Substitutions in a minibinder against an MD-2-related protein

The target is the MD-2-related lipid-recognition domain-containing protein from Cellia.

Target sequence: MIVHRCLVSLILFELFYSPASIAKIIPILDRVEATFDSKLSNSSFVLDPDKSHNQTRRYYPTFTLSFNTFRTVNEAWLHAKVLMATKKGLPNLPIFDSTVNFCDLLSHPQKYHLVSLVFYEIRRYGPVPKCPVPPGVYSYSKASLKQIQLPSFLSESDFVVEIEGFTGSAREKFCLLKLYGSLKRI

Starting binder sequence: RRERRRRERRRKRREFLRAFRELFAIFLLILLDNHDDGGGPDHIVEALREFFKEMIEMFLEFLYGRRR

Folding the sequences together gives this model.
């Protein structure tokens, strides 16, 4: 039974798969709006400045994310929405709208397939905390999503990512992030 | 030992099915957004081909799973 299904999958894969010709779609951030509650942390999320004004035409935008939490974080929730521009202009297409338990994401990232793609890339640039997260500085400098493996069926389009963060048993809002960019096929 | 392995396989199947449903929902939304491109069934077949290529890659990762 399993051998039969594996054989069919391999045949279909061979018919359609060409490793040298697979186009890749990557996100390019062009604007970040970030608001953090100053009572809970001294944090920031910024796009790094472009230093290639001269002859180097191409740079891939990177970002720097810093969290300096004043309290232990025992629980946190992230409500993430991804909206993509439509060809007709309006309304924007909500392709993702979900609330993620941050501590569960840290322990079992594979449960959150799409979120884990971003999470795996960002954690390459800084520390990986465990819940409960102690107070302190957690910094991710010059992080890049250039190597992210997004689904290939996505269209080249502009996008907006909206993230609200909540902490504690009372679900106290600690951040609001808006990330603007475009998907580009390379 | 056998019980632990059986529970782990069922858990991984649940994770795969969740990922599949998530991606299929996104695929349908994008397919509907492109509905007035014309081309009829050929555009749909090509879109399905791309989607199933992605799903086959994900399924093979499930079977031979390298995540540690």

All structures and binding effects here are computed, not measured, and may be mistaken.

The first design, p.Asp33Glu/p.Asp37Glu/p.Ile56Leu/p.Leu60Phe, comes out level with the start in the prediction. On the binder's first helix, Glu33 still meets target Thr86, while Glu37 touches target Lys87 without the former salt bridge. On the second helix, position 56 loses target Phe13, and Phe60 picks up target Leu7 and Ile11. Gains and losses may cancel, and the start remains the running best.

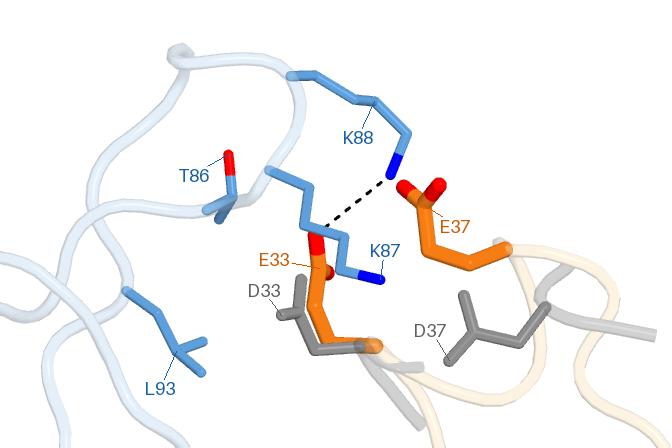
Binder p.Asp33Glu/p.Asp37Glu near target Thr86 and Lys87, with old side chains gray, new ones orange and target residues blue. Here and below, any dashes link polar atoms that lie close in one sampled model; only those that persist from model to model count as bonds in the text.

For p.Glu57Gly, the predicted effect is about neutral. This second-helix position loses its contact with target Phe13, while binder Asp37 and Glu50 settle against target Lys87 and Ser152, respectively. The Glu57 side chain seems dispensable, but the substitution is not kept.

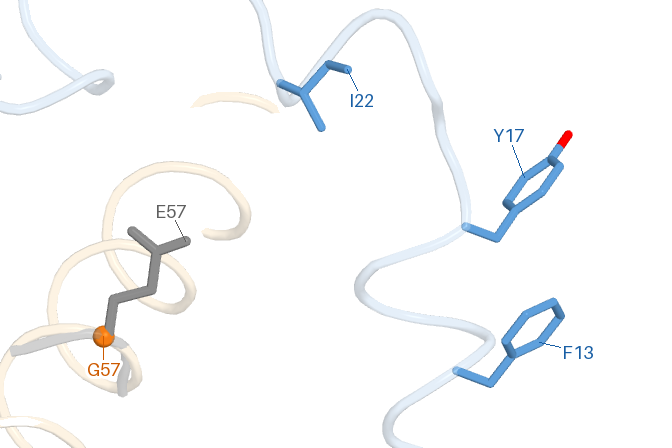
Binder p.Glu57Gly with target Phe13, Tyr17 and Ile22.

With p.Asn34Gln/p.Arg49Leu/p.Phe51Tyr/p.Arg67Ile, the design falls far behind in the prediction. It cannot be placed reliably on the target, so its new contacts are unknown. Previously, binder Phe51 lay against target Phe153, and binder Asn34 grazed target Lys87 and Ser155. Tyrosine's hydroxyl may suit a nonpolar contact poorly, though any of the four substitutions could contribute.

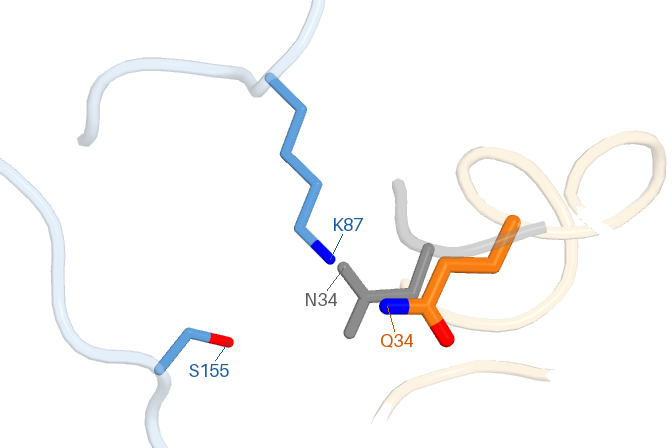
Binder p.Asn34Gln, overlaid on the earlier pose, with target Lys87 and Ser155.

The predicted effect of p.Glu50Arg is positive. On the second helix, Glu50 only brushed target Ser152, whereas arginine lies against target Ser152, Phe153 and Arg185. Binder Lys53 also gains target Ser21, and binder Asp37 rests against target Lys87. The longer side chain probably adds enough contact to outweigh having two positive charges close together. This design becomes the running best.

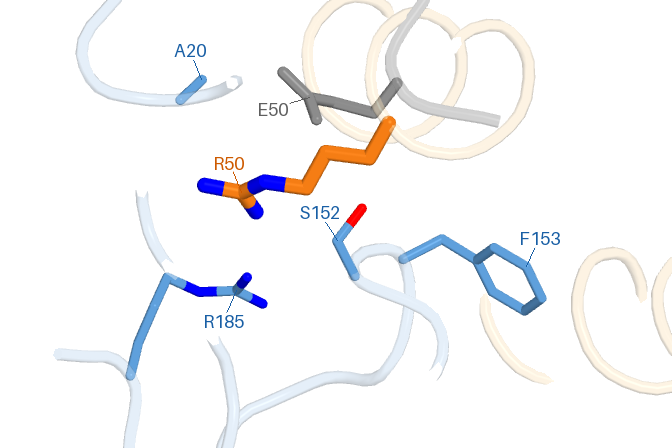
Binder p.Glu50Arg with target Ser152, Phe153 and Arg185.

Next, p.Leu23Met/p.Phe27Tyr/p.Arg50Ala comes out far behind in the prediction, with no dependable placement. All three original side chains touched target Phe153, and binder Leu23 also reached target His113, Leu114 and Pro151. Shortening the arginine while altering two hydrophobic residues on the first helix plausibly disrupts this cluster.

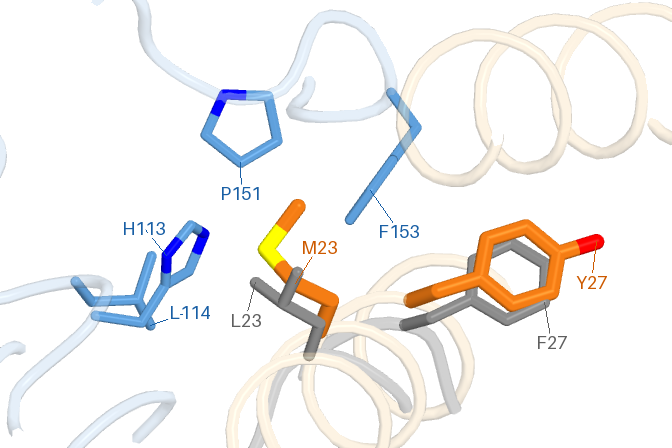
Binder p.Leu23Met/p.Phe27Tyr with target His113, Leu114, Pro151 and Phe153.

On its own, p.Phe51Thr has a strongly negative predicted effect. The binder's ring had rested against target Phe153, and with threonine no convincing complex emerges. A small, polar, beta-branched residue offers less hydrophobic surface and favors a helix less, either of which could explain the loss.

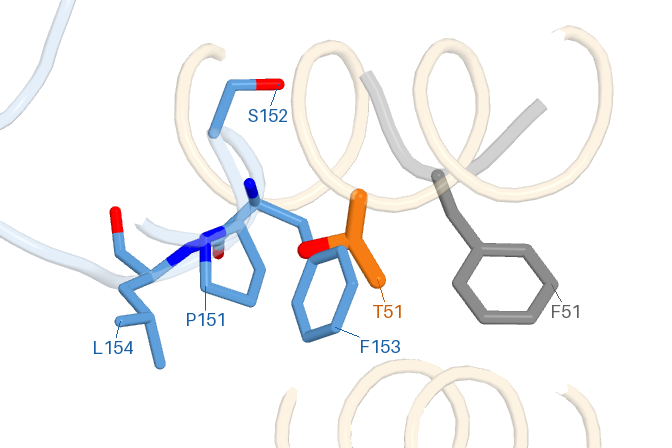
Binder p.Phe51Thr, overlaid on the earlier pose, with target Pro151 through Leu154.

The prediction puts p.Arg11Gln/p.Glu22Ser/p.Asp36Ser far behind the running best, and its position on the target is unresolved. Of these first-helix residues, Glu22 lay against target Leu114, Arg11 skimmed target Gln110, and Asp36 had no lasting partner. Shortening residue 22 is a reasonable suspect, but is not tested separately.

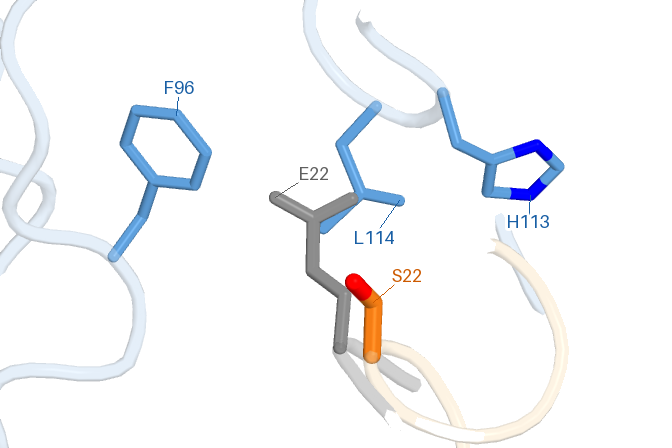
Binder p.Glu22Ser with target Phe96, His113 and Leu114.

For p.Arg18Asp/p.Ala19Met/p.Phe27Trp/p.Phe51Leu, the predicted effect is large and negative. Only the old contacts can be trusted: binder Arg18 grazed target Lys111, binder Ala19 sat against target His113, and both phenylalanines met target Phe153. Methionine and tryptophan might crowd their sites, while leucine gives up an aromatic contact.

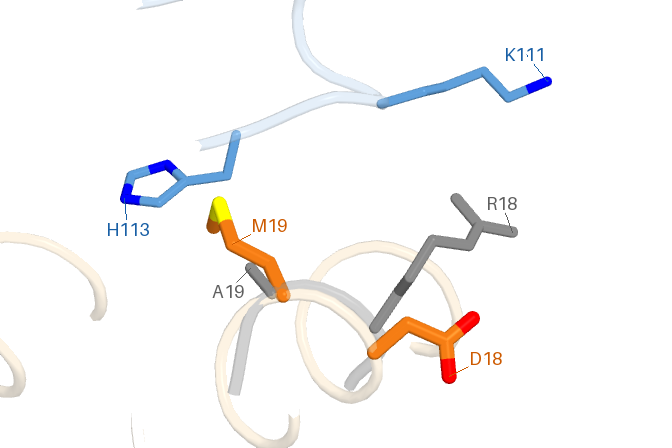
Binder p.Arg18Asp/p.Ala19Met with target Lys111 and His113.

The design p.Glu15Asp/p.Arg18Lys/p.Phe51Ala lands far behind in the prediction and has no settled binding position. The first two substitutions preserve charge where the binder only lightly met target Gln110 and Lys111. Removing the ring beside target Phe153 is the likelier cause, given the result with threonine alone.

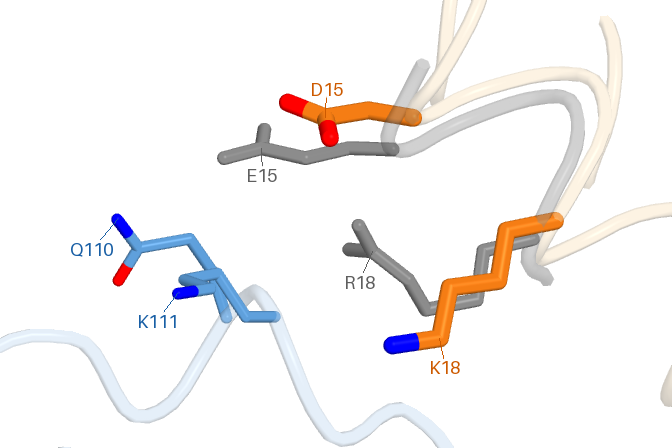
Binder p.Glu15Asp/p.Arg18Lys with target Gln110 and Lys111.

Combining p.Glu22Asp/p.Asp33Pro/p.Phe51Ile/p.Lys53Ala gives a strongly negative predicted effect and no reliable complex. Binder Glu22 had met target Leu114, binder Phe51 target Phe153, and binder Lys53 target Phe16 and Ser21. All three side chains shrink, and proline, which lacks a backbone amide hydrogen, may also distort the first helix.

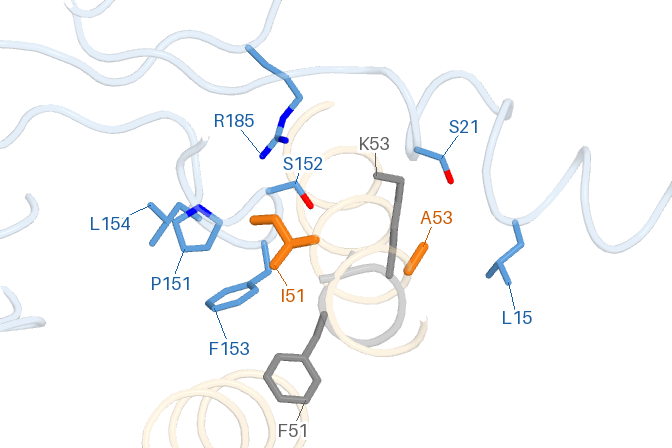
Binder p.Phe51Ile/p.Lys53Ala, overlaid on the earlier pose, with target Leu15, Ser21 and Phe153.

The single substitution p.Glu22Leu comes out far behind in the prediction. Leucine might seem a natural partner for target Leu114, which the glutamate touched, yet the binder loses its defined placement. That contact alone does not explain the result. Since serine and aspartate also appear in designs that fall behind, the site may need both glutamate's reach and its polar tip.

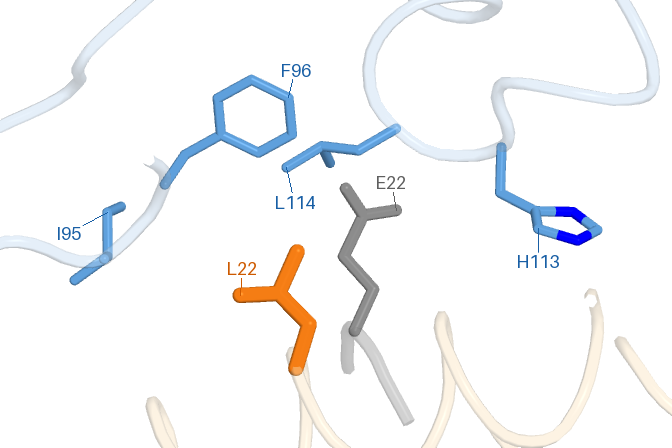
Binder p.Glu22Leu with target Ile95, Phe96, His113 and Leu114.

With p.Ile26Leu/p.Leu29Asn/p.Met58Leu/p.Glu61Asp, the design comes out ahead in the prediction. On the first helix, Leu26 keeps target Ile95, Leu114 and Phe153 and adds Leu154. Binder Asn29 trades contact with target Leu93 for contact with Ile95, including a hydrogen bond to its backbone. On the second helix, position 58 still only grazes target His113, and position 61 remains without a steady partner.

Elsewhere, binder Glu22 gains a hydrogen bond to the backbone of target His113, and binder Arg18 settles against target Lys111. Binder Leu23 loses target Leu114, binder Lys53 loses target Phe16, and the salt bridge from binder Asp37 to target Lys87 disappears. A better fit along the first helix is the likely explanation, though no single substitution can be credited. All four join Arg50 in the running best.

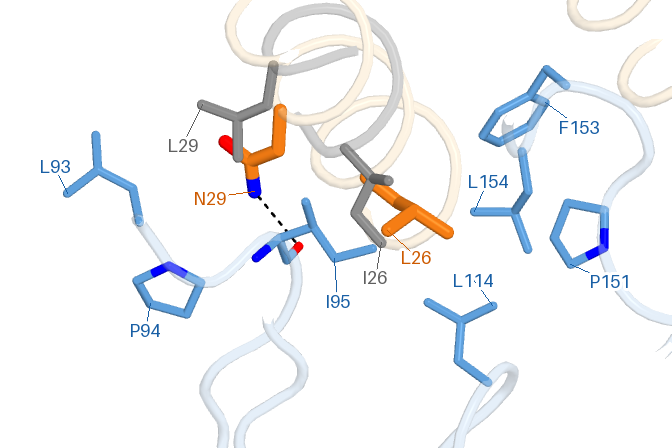
Binder p.Ile26Leu/p.Leu29Asn with target Leu93, Ile95, Leu114, Phe153 and Leu154.

The predicted effect of p.Phe27Val/p.Glu54Val/p.Ile56Phe is strongly negative, leaving the new interface undetermined. Binder Glu54 had touched target Pro151 and Phe153 and hydrogen-bonded to both the backbone and side chain of Ser152, bonds that a valine side chain cannot make. The design also removes binder Phe27's ring from target Phe153 and adds bulk beside target Phe16, so several causes are possible.

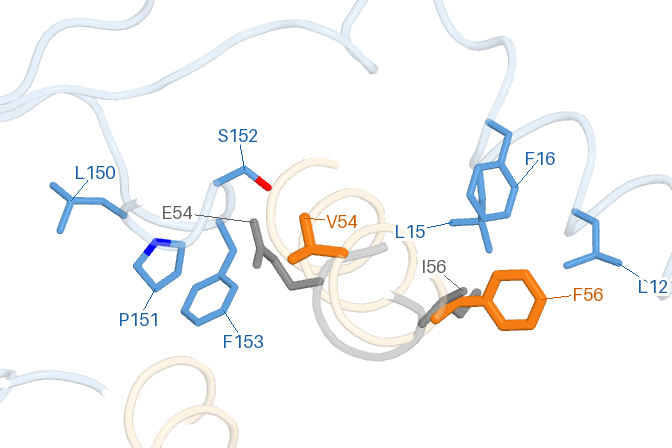
Binder p.Glu54Val/p.Ile56Phe, overlaid on the earlier pose, with target Phe16, Pro151, Ser152 and Phe153.

Then p.Leu26Phe/p.Asn34Asp/p.Asp36Asn/p.Phe51Val falls far behind in the prediction, without a trustworthy placement. Phenylalanine may be too bulky where binder Leu26 fitted among target Ile95, Leu114, Phe153 and Leu154. In addition, binder position 34, which hydrogen-bonded to target Ser155, becomes charged, and position 51 again loses its ring.

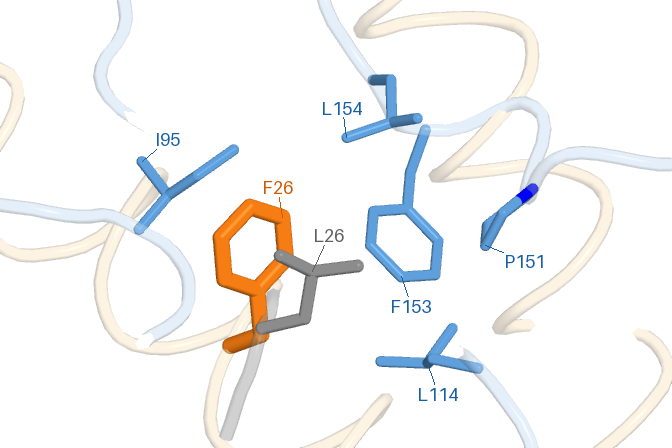
Binder p.Leu26Phe, overlaid on the earlier pose, with target Ile95, Leu114, Phe153 and Leu154.

For p.Leu23Ser/p.Leu26Asp/p.Arg66Gln/p.Arg67Leu, the predicted effect is heavily negative, and no clear complex forms. Both binder leucines had met the hydrophobic surface around target Phe153, whereas the two arginines made little or no contact. Burying a hydroxyl and a charge on that surface would be costly, which probably accounts for the drop.

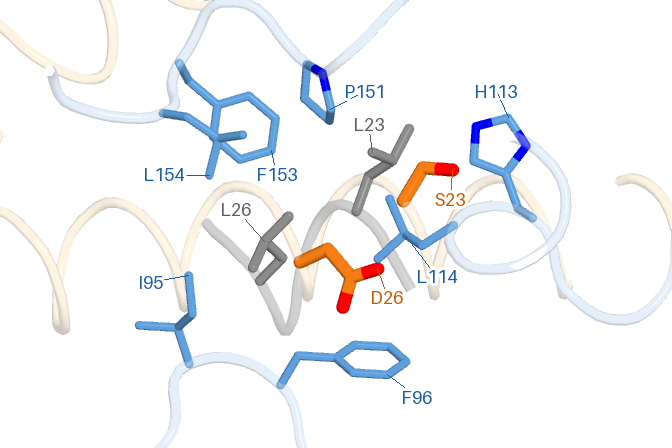
Binder p.Leu23Ser/p.Leu26Asp, overlaid on the earlier pose, with target Ile95, His113, Pro151 and Phe153.

The design p.Asp33Val/p.Asp36Val/p.Gly65Arg comes out ahead in the prediction. On the first helix, Asp33 had only skimmed target Met84 and Ile95, and Asp36 target Lys88. Both valines now rest against target Leu93, and Val36 also meets target Thr86. Binder Ile30 gains target Phe153, and binder Asp37 hydrogen-bonds to the backbone of target Lys87. Nonpolar side chains seem to suit this patch better than carboxylates. Binder Arg65 has no steady partner, although replacing glycine could stabilize the second helix. All three substitutions are kept.

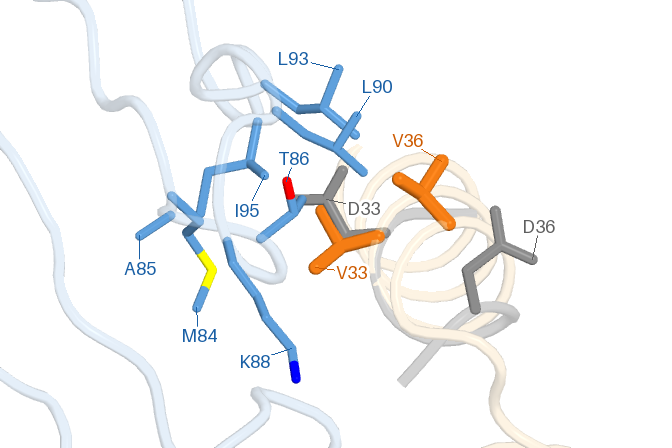
Binder p.Asp33Val/p.Asp36Val with target Met84, Thr86, Lys88 and Leu93.

The best design overall is therefore p.Ile26Leu/p.Leu29Asn/p.Asp33Val/p.Asp36Val/p.Glu50Arg/p.Met58Leu/p.Glu61Asp/p.Gly65Arg. It comes out far ahead of the start in the prediction, with a confidently modelled interface.

Final binder sequence: RRERRRRERRRKRREFLRAFRELFALFLNILLVNHVDGGGPDHIVEALRRFFKEMIELFLDFLYRRRR

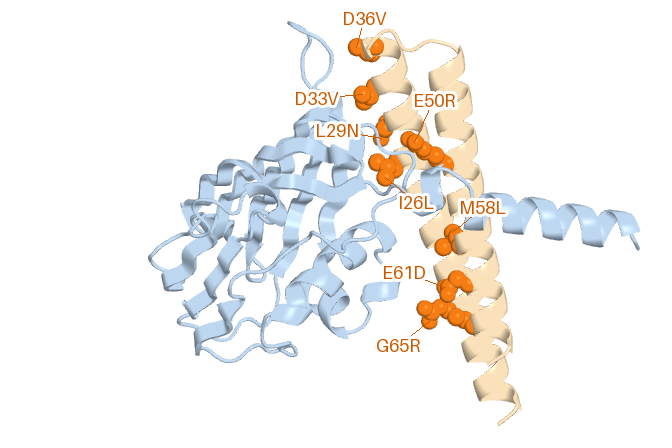
The final complex, with the target pale blue, the binder pale orange and side chains that differ from the start as orange spheres.

The predictions favor a binder that surrounds target Phe153 and its neighbors with hydrophobic side chains: Leu23, Leu26, Phe27 and Ile30 on the first helix, and Phe51 on the second. Beside them, they favor a long arginine at binder position 50, and small nonpolar residues at 33 and 36 facing target Leu93. Around this core, polar binder residues supply modelled hydrogen bonds: Glu22 to the backbone of target His113 and Leu114, Asn29 to the backbone of target Ile95, Asn34 to target Ser155, Asp37 to the backbone of target Lys87, and Glu54 to target Ser152.

The evidence is clearest for binder Glu22, Arg50 and Phe51, each tested by a single substitution; the other preferences rest on combined changes and contacts. The predictions argue against replacing Phe51 or Glu22 and, less directly, against altering Phe27, putting polar residues at 23 and 26, enlarging 26, or removing the carboxylate at 54.